# Changing a nanobody against a molybdopterin synthase subunit

The target was the catalytic subunit of molybdopterin synthase from a Verrucomicrobiota bacterium.

Target sequence: MNPDELLITDQPIAGAEAAPWPAGGASGAVVVFWGVVRDLEAGAKIAALDYTAFRPMAEHQFRKILAEARERWPLQRVRVVHRLGVVAVGEASLLVRVESAHRAEAFAAAQFVINELKQRLPIWKEAVM

Starting nanobody, numbered sequentially along the chain: QVQLVETGGGLVQAGGSLRLSCAASGSTDSIRFLGWFRQAPGKEREFVATILLSFDETYYADSVKGRFTISRDNGKNMVYLQMHSLKPEDTAIYYCAALPAGELDDDGLDIYWGQGTQVTVSS

Backbone model:
């Protein structure tokens, strides 16, 4: 797996992952999505979510998702970072960054990638009170 | 929500076979993965096998590839683990597990565990 496309990490997601626009001239649009832990889970107040993943299958499914996205849209770059372990309320568990020449592809591909990640990656969470 | 009931554990000699079954019931619409974990005495629970339900794709831990096969009933919430060429190292409590979809709604992604079924492989 190319770590520049998918990173599963025990460390906080650095703000630099959302870094300003690309310099190379080919990308005219960048869409950034942050998944942030909210203080309510299944109707109960929580302090954090504890994330676990089965990394080999997560990487396998992401590779397929990325290939499907690139088949549909011309994309310059796709970057996904998912944090594991205890992620406190207000901290990010997920970053998705999509770069393309024009905005339509970036929005469409970002939505597709996020939806497919939620459906296909074996990443689960447990509430911490 | 989800209740998981395992059957099929027991005592078997090395080289033998067993088939585990797991029935899932309750609010099963959000389940994305059904699978098996195991826990040997003094060790952490470890992944064994899973099916990604929407694509019928299977995945196995390296330690069981070629010996274990996970499968399910067509359209039913039943999952099976067929175990062949059992080794003493396979001795453990085997847990069925259900993993719901990722968070687009507030239904928590609490992993659901069965009560477990003992598999003992004697030499």
């Amino acid at each position: 797996m190319n770590p520049d496309e998918l990173l599963i990490t025990d460390q906080p997601i650095a703000g630099a992952e959302a870094a300003p626009w690309p310099a190379g001239g080919a990308s005219g649009a960048v869409v950034v999505f942050w998944g942030v832990v909210r203080d309510l889970e299944a109707g109960a107040k929580i302090a954090a979510l504890d994330y676990t993943a089965f990394r080999p299958m997560a990487e396998h499914q992401f590779r397929k998702i990325l290939a499907e996205a690139r088949e549909r849209w011309p994309l310059q770059r796709v970057r996904v970072v998912h944090r594991l372990g205890v992620v406190a309320v207000g901290e990010a568990s997920l970053l998705v960054r999509v770069e393309s020449a024009h905005r339509a592809e970036a929005f469409a591909a970002a939505q597709f990638v996020i939806n497919e990640l939620k459906q296909r990656l074996p990443i689960w969470k447990e509430a911490v009170m | 929500q989800v209740q998981l009931v395992e059957t099929g554990g027991g005592l078997v000699q090395a080289g033998g076979s067993l088939r585990l079954s797991c029935a899932a019931s309750g609010s099963t619409d959000s389940i994305r993965f059904l699978g098996w974990f195991r826990q040997a005495p003094g060790k952490e629970r470890e992944f064994v096998a899973t099916i990604l339900l929407s694509f019928d794709e299977t995945y196995y831990a390296d330690s069981v590839k070629g010996r274990f096969t996970i499968s399910r009933d067509n359209g039913k919430n039943m999952v099976y683990l067929q175990m062949h060429s059992l080794k003493p190292e396979d001795t453990a409590i085997y847990y069925c597990a259900a993993l719901p979809a990722g968070e687009l709604d507030d239904d928590g992604l609490d992993i659901y565990w069965g009560q477990g079924t003992q598999v003992t492989v004697s030499s």

Every structure and binding outcome here was computed, not measured.

## Round 1: F33Y/L99A/D106E

The binder's F33, in CDR1, lay against target M57, R120, L121 and P122. In CDR3, L99 touched target W124 and D106 formed a salt bridge with target R38.

This variant was a weaker predicted binder than the parent sequence and could not be placed reliably. Adding a hydroxyl at 33 or shortening 99 may have spoiled hydrophobic packing, though neither was tested alone.

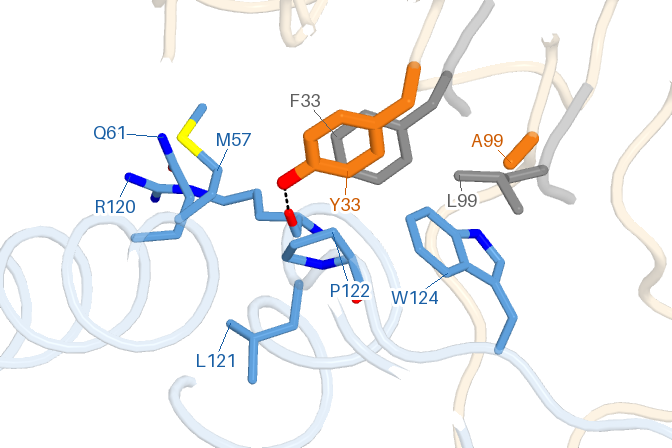
F33Y and L99A near target M57, R120, P122 and W124, with old side chains gray, new ones orange and target residues blue. In every panel, a dashed line is a polar contact in that particular model; the description keeps to bonds found in a majority of the models.

## Round 2: G102D

G102, in CDR3, shared a backbone hydrogen bond with target K118.

G102D greatly strengthened predicted binding and became the parent sequence. The aspartate kept a backbone bond to K118 while the pose shifted: binder F37 reached target W124 and binder D107 bonded to target Y51, though binder L104 lost its packing on K118. The gain probably came from this rearrangement, perhaps because aspartate restricts a loop more than glycine does.

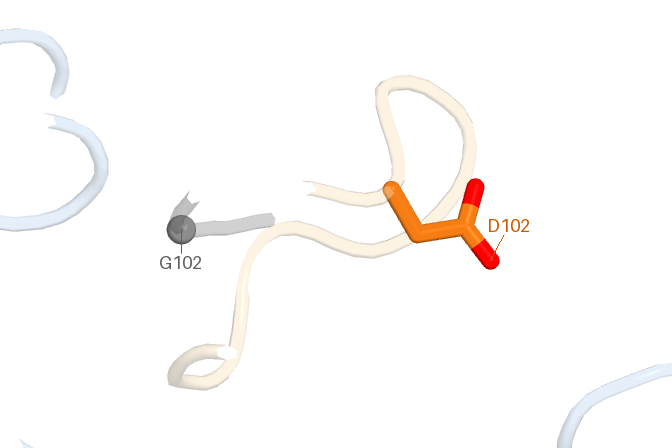
G102D, with the old binder laid onto the new pose and no target residue near enough to draw.

## Round 3: L104Q/G108E

Within CDR3, L104 had no consistent partner, while the backbone of G108 bonded to target K118 and K125.

The mutant's predicted binding was sharply diminished, and no trustworthy pose emerged. Glycine lets a backbone approach closely, so a glutamate at 108 may have been hard to accommodate.

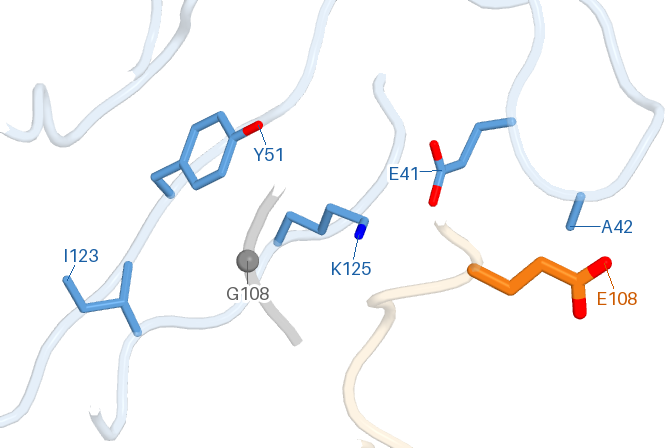
G108E laid onto the earlier design's pose, near target E41, Y51, I123 and K125.

## Round 4: A101I/L109V/D110N

Binder A101 grazed target K118. L109 paired its backbone with target I123 and K125 and rested on W124. D110 formed a salt bridge with K125 but sat near the target's like-charged E41.

The combination was highly unfavorable for predicted binding. In a shifted pose, I101 reached target Q119, but V109 lost its hold and N110 only brushed K125. Losing the backbone pairing with the target's strand was a plausible cause.

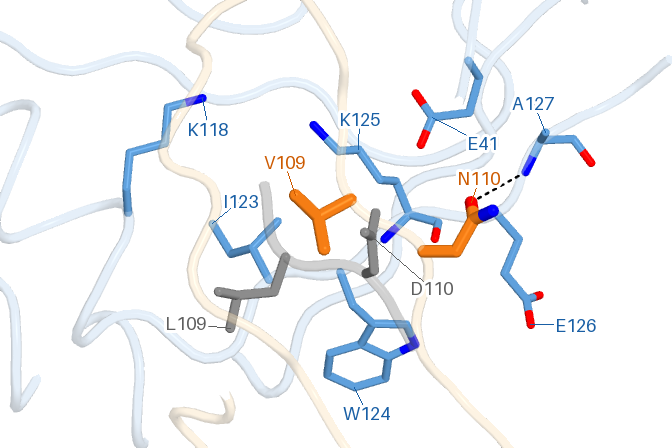
L109V and D110N near target E41, I123, W124 and K125.

## Round 5: F55D/D106T/D110S

F55, in CDR2, leaned on target R120. Binder D106 now only skimmed target F33 and K118, and D110 still sat between K125 and E41.

This variant was a stronger predicted binder, and all three changes were carried forward. D55 formed a salt bridge with target K64. T106 touched target V37 and L49 and hydrogen-bonded to E41, K118 and K125, while S110 gave up both the salt bridge and the repulsion. Better charge matching and a more firmly anchored loop could each have contributed.

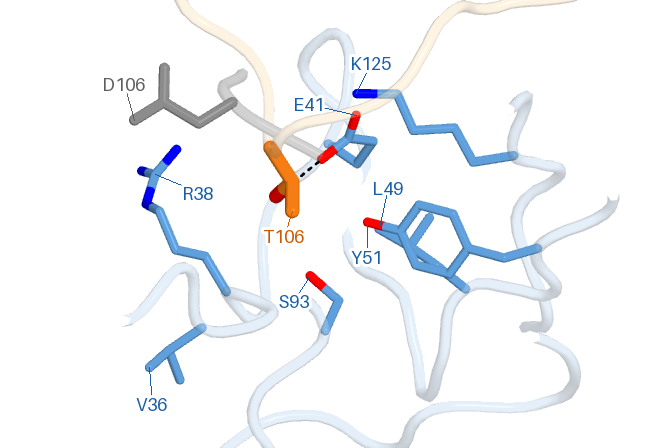
D106T near target R38, E41, L49 and K125, with the old binder laid onto the new pose.

## Round 6: P100V/A101V

In CDR3, P100 made no lasting target contact, and A101 now rested on target K118.

The pair strengthened predicted binding and joined the parent sequence. V101 packed against target Q119, while V100 remained unengaged. Binder D55 gained a hydrogen bond to target Q61 and L104 settled on target E41, though D102 lost its backbone bond to K118. Added packing may have helped, as may freeing the loop from proline's ring.

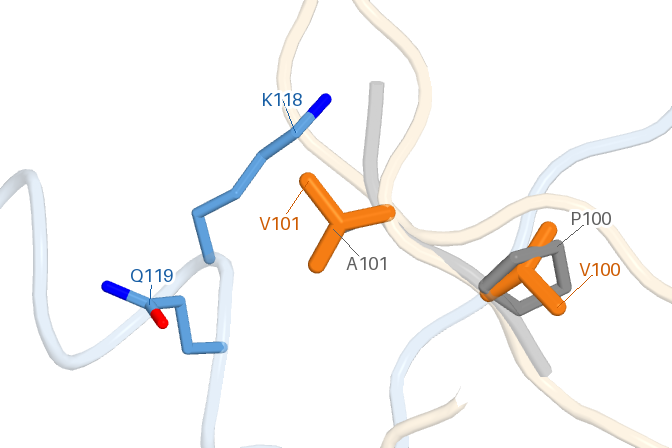
P100V and A101V beside target K118 and Q119.

## Round 7: G108R

Binder G108 still held target K118 and K125 through its backbone.

The mutant's predicted binding was greatly diminished. Arginine reached target Y51, H82, L117 and I123, but the glycine's bonds disappeared, along with backbone bonds from binder L104 and T106. A long, positive side chain near two lysines apparently cost more than its new contacts returned.

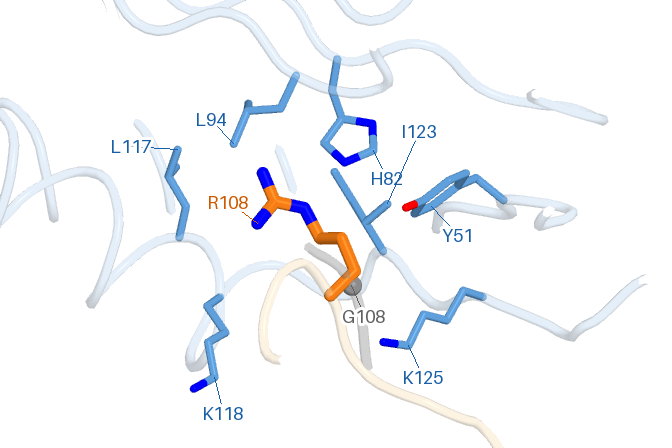
G108R among target Y51, H82, L117, K118, I123 and K125.

## Round 8: V101H/D107W/L109W

Binder V101 touched target Q119. D107 hydrogen-bonded to target Y51, H82 and K125 and lay against L94, while L109 paired with the strand around W124.

The trio was strongly unfavorable for predicted binding. H101 moved to target K118, and both tryptophans spread over more surface, but W107 lost the K125 bond. Binder F33 and L52 also lost target R120, suggesting that the added bulk displaced existing packing.

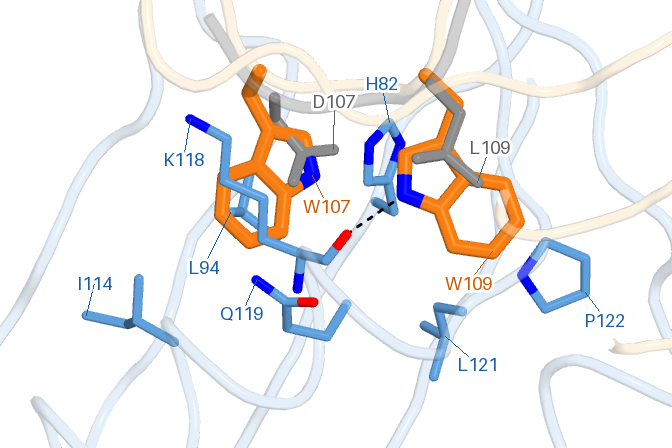
D107W and L109W near target H82, L94, K118, Q119 and P122.

## Round 9: Y59M

Y59, beside the binder's CDR2 loop, covered target F54, P56 and M57.

The Y59M variant was about level with the parent sequence in predicted binding and was not kept. Methionine retained all three contacts and added target H60, so this patch seemed to need hydrophobic cover more than an aromatic ring.

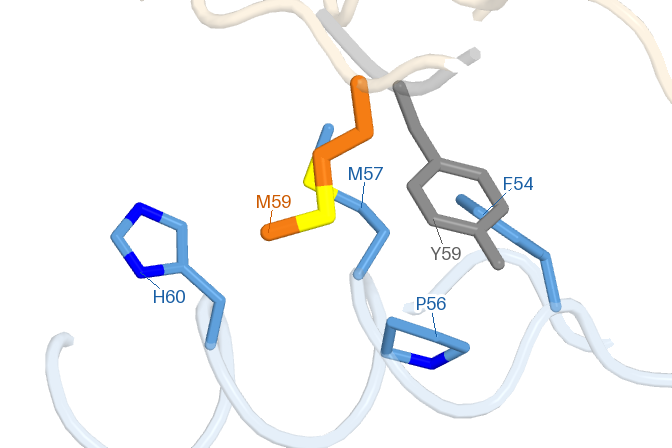
Y59M against target F54, P56, M57 and H60.

## Round 10: T50S/L104P/I111F

T50, in CDR2, touched target F54 and M57. Binder L104 lay on target E41 and A42 with a backbone bond to K118, and I111 met target W124 and E126.

Together these changes greatly weakened predicted binding. S50 lost its contacts, P104 only grazed K118, and F111 kept just W124. Serine lacks threonine's methyl group and proline has no backbone NH, so either could have loosened the fit.

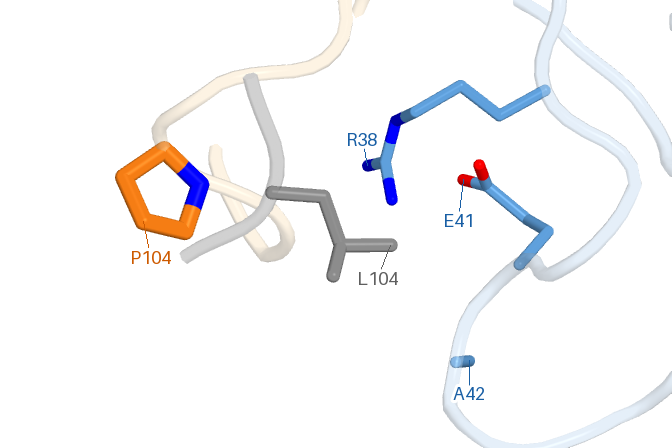
L104P near target R38, E41 and A42.

## Round 11: E57W/L104P/T106S

E57, in CDR2, hydrogen-bonded to target H60 and formed a salt bridge with K64. Binder L104 sat on target E41 and A42, and T106's backbone held target K118 and K125.

Predicted binding was steeply diminished in this mutant. W57 packed on target M57 and H60 but gave up the salt bridge, P104 disengaged, and S106 kept only K118. Proline again coincided with lost contacts, although the missing charge pair may have mattered as much.

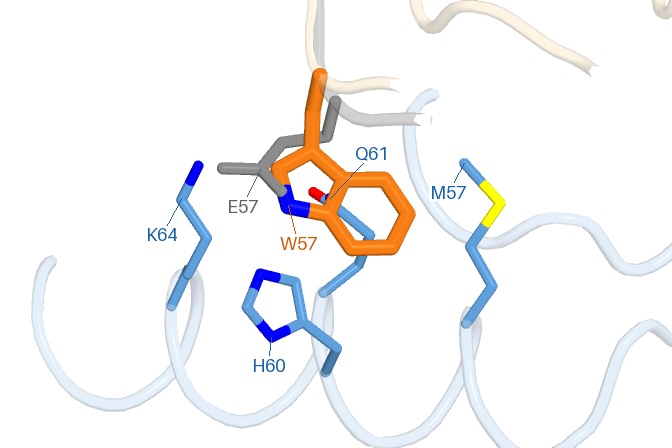
E57W beside target M57, H60, Q61 and K64.

## Round 12: S110T

Binder S110 made only glancing contact with target K125.

S110T was essentially neutral for predicted binding and was not adopted. Threonine touched K125 just as lightly, so its extra methyl apparently found nothing to pack against.

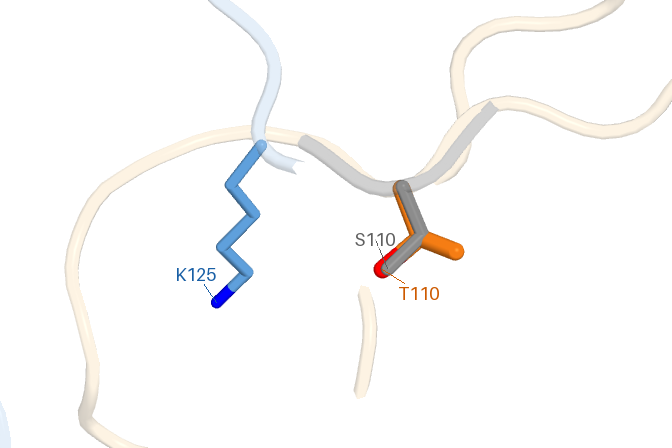
S110T next to target K125.

## Round 13: S110K

The same binder serine, at the edge of target K125, became a lysine.

This variant was predicted to bind about as well as the parent sequence, which stayed in place. K110 merely brushed target A42 and K125. Tolerance of a long, charged side chain suggested that the position was largely exposed.

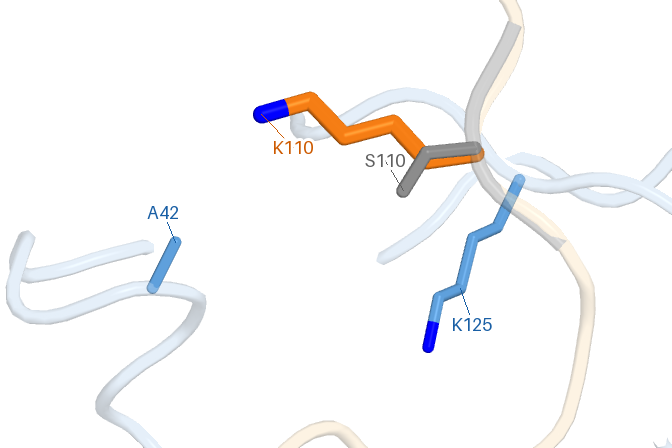
S110K near target A42 and K125.

## Round 14: L99M/D107H

Binder L99 packed against target P122 and W124, and D107 bonded to target Y51, H82 and K125.

The two changes weakened predicted binding. M99 kept leucine's contacts. H107 gained packing on target L117 and K118 but lost the K125 bond, and binder G108 lost its bond to K118. As with tryptophan, a ring at 107 may have disturbed the loop's backbone.

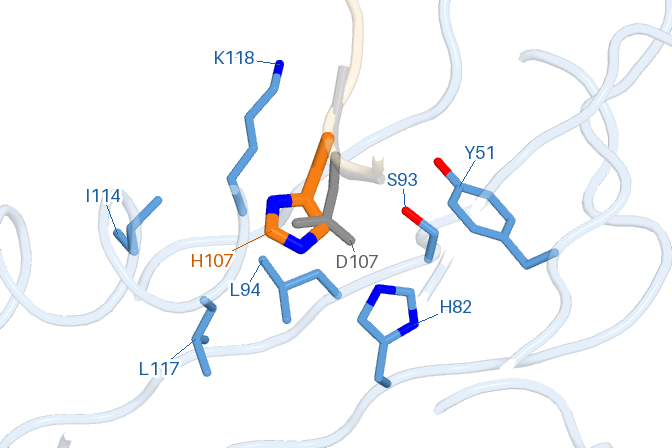
D107H among target Y51, H82, L94, L117 and K118.

## Round 15: L104N/D105E/G108S

Binder L104 rested on target E41 and A42, D105 had no regular partner, and G108 bonded to target K118 and K125.

The mutant's predicted binding was diminished. N104 and E105 made only faint contacts. S108 reached target Y51 and H82 and kept K125 but lost K118, while binder T106 and D107 each lost a backbone bond. Even a small side chain at 108 may have crowded the loop, though leucine's removal could also explain the drop.

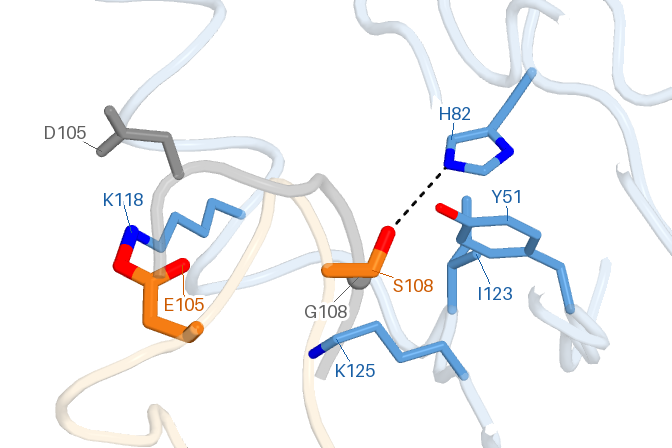
D105E and G108S near target Y51, H82, K118 and K125.

## Round 16: T50K/V101R

Binder T50 sat against target F54 and M57, and V101 against target Q119.

The pair was very unfavorable for predicted binding. R101 added a hydrogen bond to Q119, but K50 lost F54, and binder F37 and L52 lost target W124 and R120. Lysine probably suited this hydrophobic patch poorly, although it was not tested without the arginine.

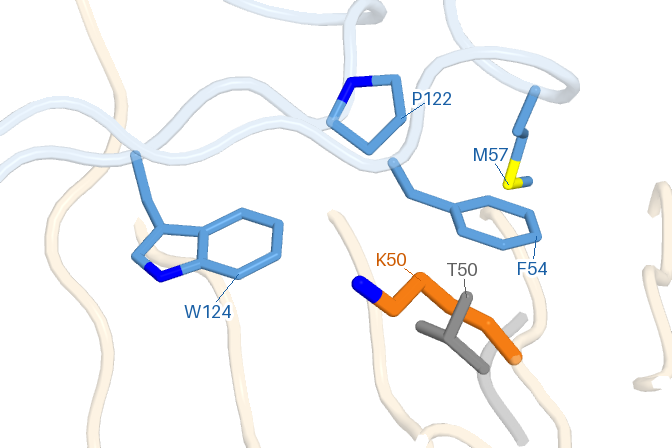
T50K near target F54, M57, P122 and W124.

## What the predictions favor

The best design came from round 6 and carried F55D/P100V/A101V/G102D/D106T/D110S. It was predicted to bind far better than the starting nanobody, with a confidently modelled interface.

Final sequence: QVQLVETGGGLVQAGGSLRLSCAASGSTDSIRFLGWFRQAPGKEREFVATILLSDDETYYADSVKGRFTISRDNGKNMVYLQMHSLKPEDTAIYYCAALVVDELDTDGLSIYWGQGTQVTVSS

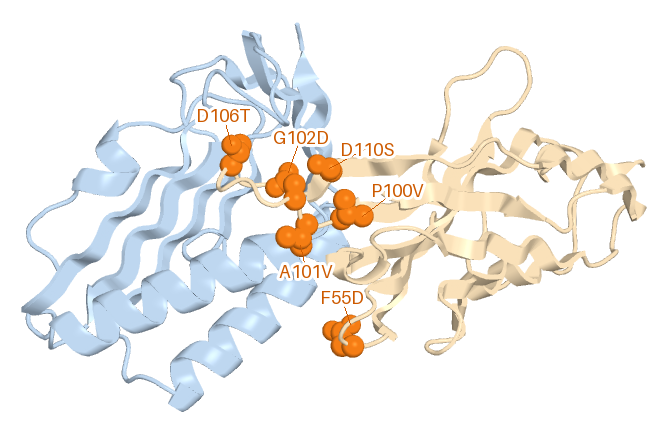
The final complex, with the target pale blue, the binder pale orange and side chains that differ from the start as orange spheres.

The predictions favored a CDR3 that gripped target K118, I123 and K125 through its backbone, using binder L104, T106, D107, G108 and L109. Glycine at 108 had the clearest support, since every variant replacing it fared worse, including arginine alone.

Around that loop, the models favored hydrophobic cover. Binder F33, F37, F47, T50, Y59, L99 and I111 lay over target F54, M57, P122 and W124, with methionine an acceptable alternative at 59. Binder R32 and V101 met target Q119. Acidic side chains suited the target's lysines, with binder D55 and E57 facing K64, and D102 facing K118 and K125. Position 110 accepted serine, threonine or lysine.

The predictions argued against rings at binder position 107, proline at 104, and replacing T50 or L109, although those changes were only tested in combinations. Extra side-chain contacts repeatedly failed to pay off when they came with the loss of the loop's backbone hydrogen bonds.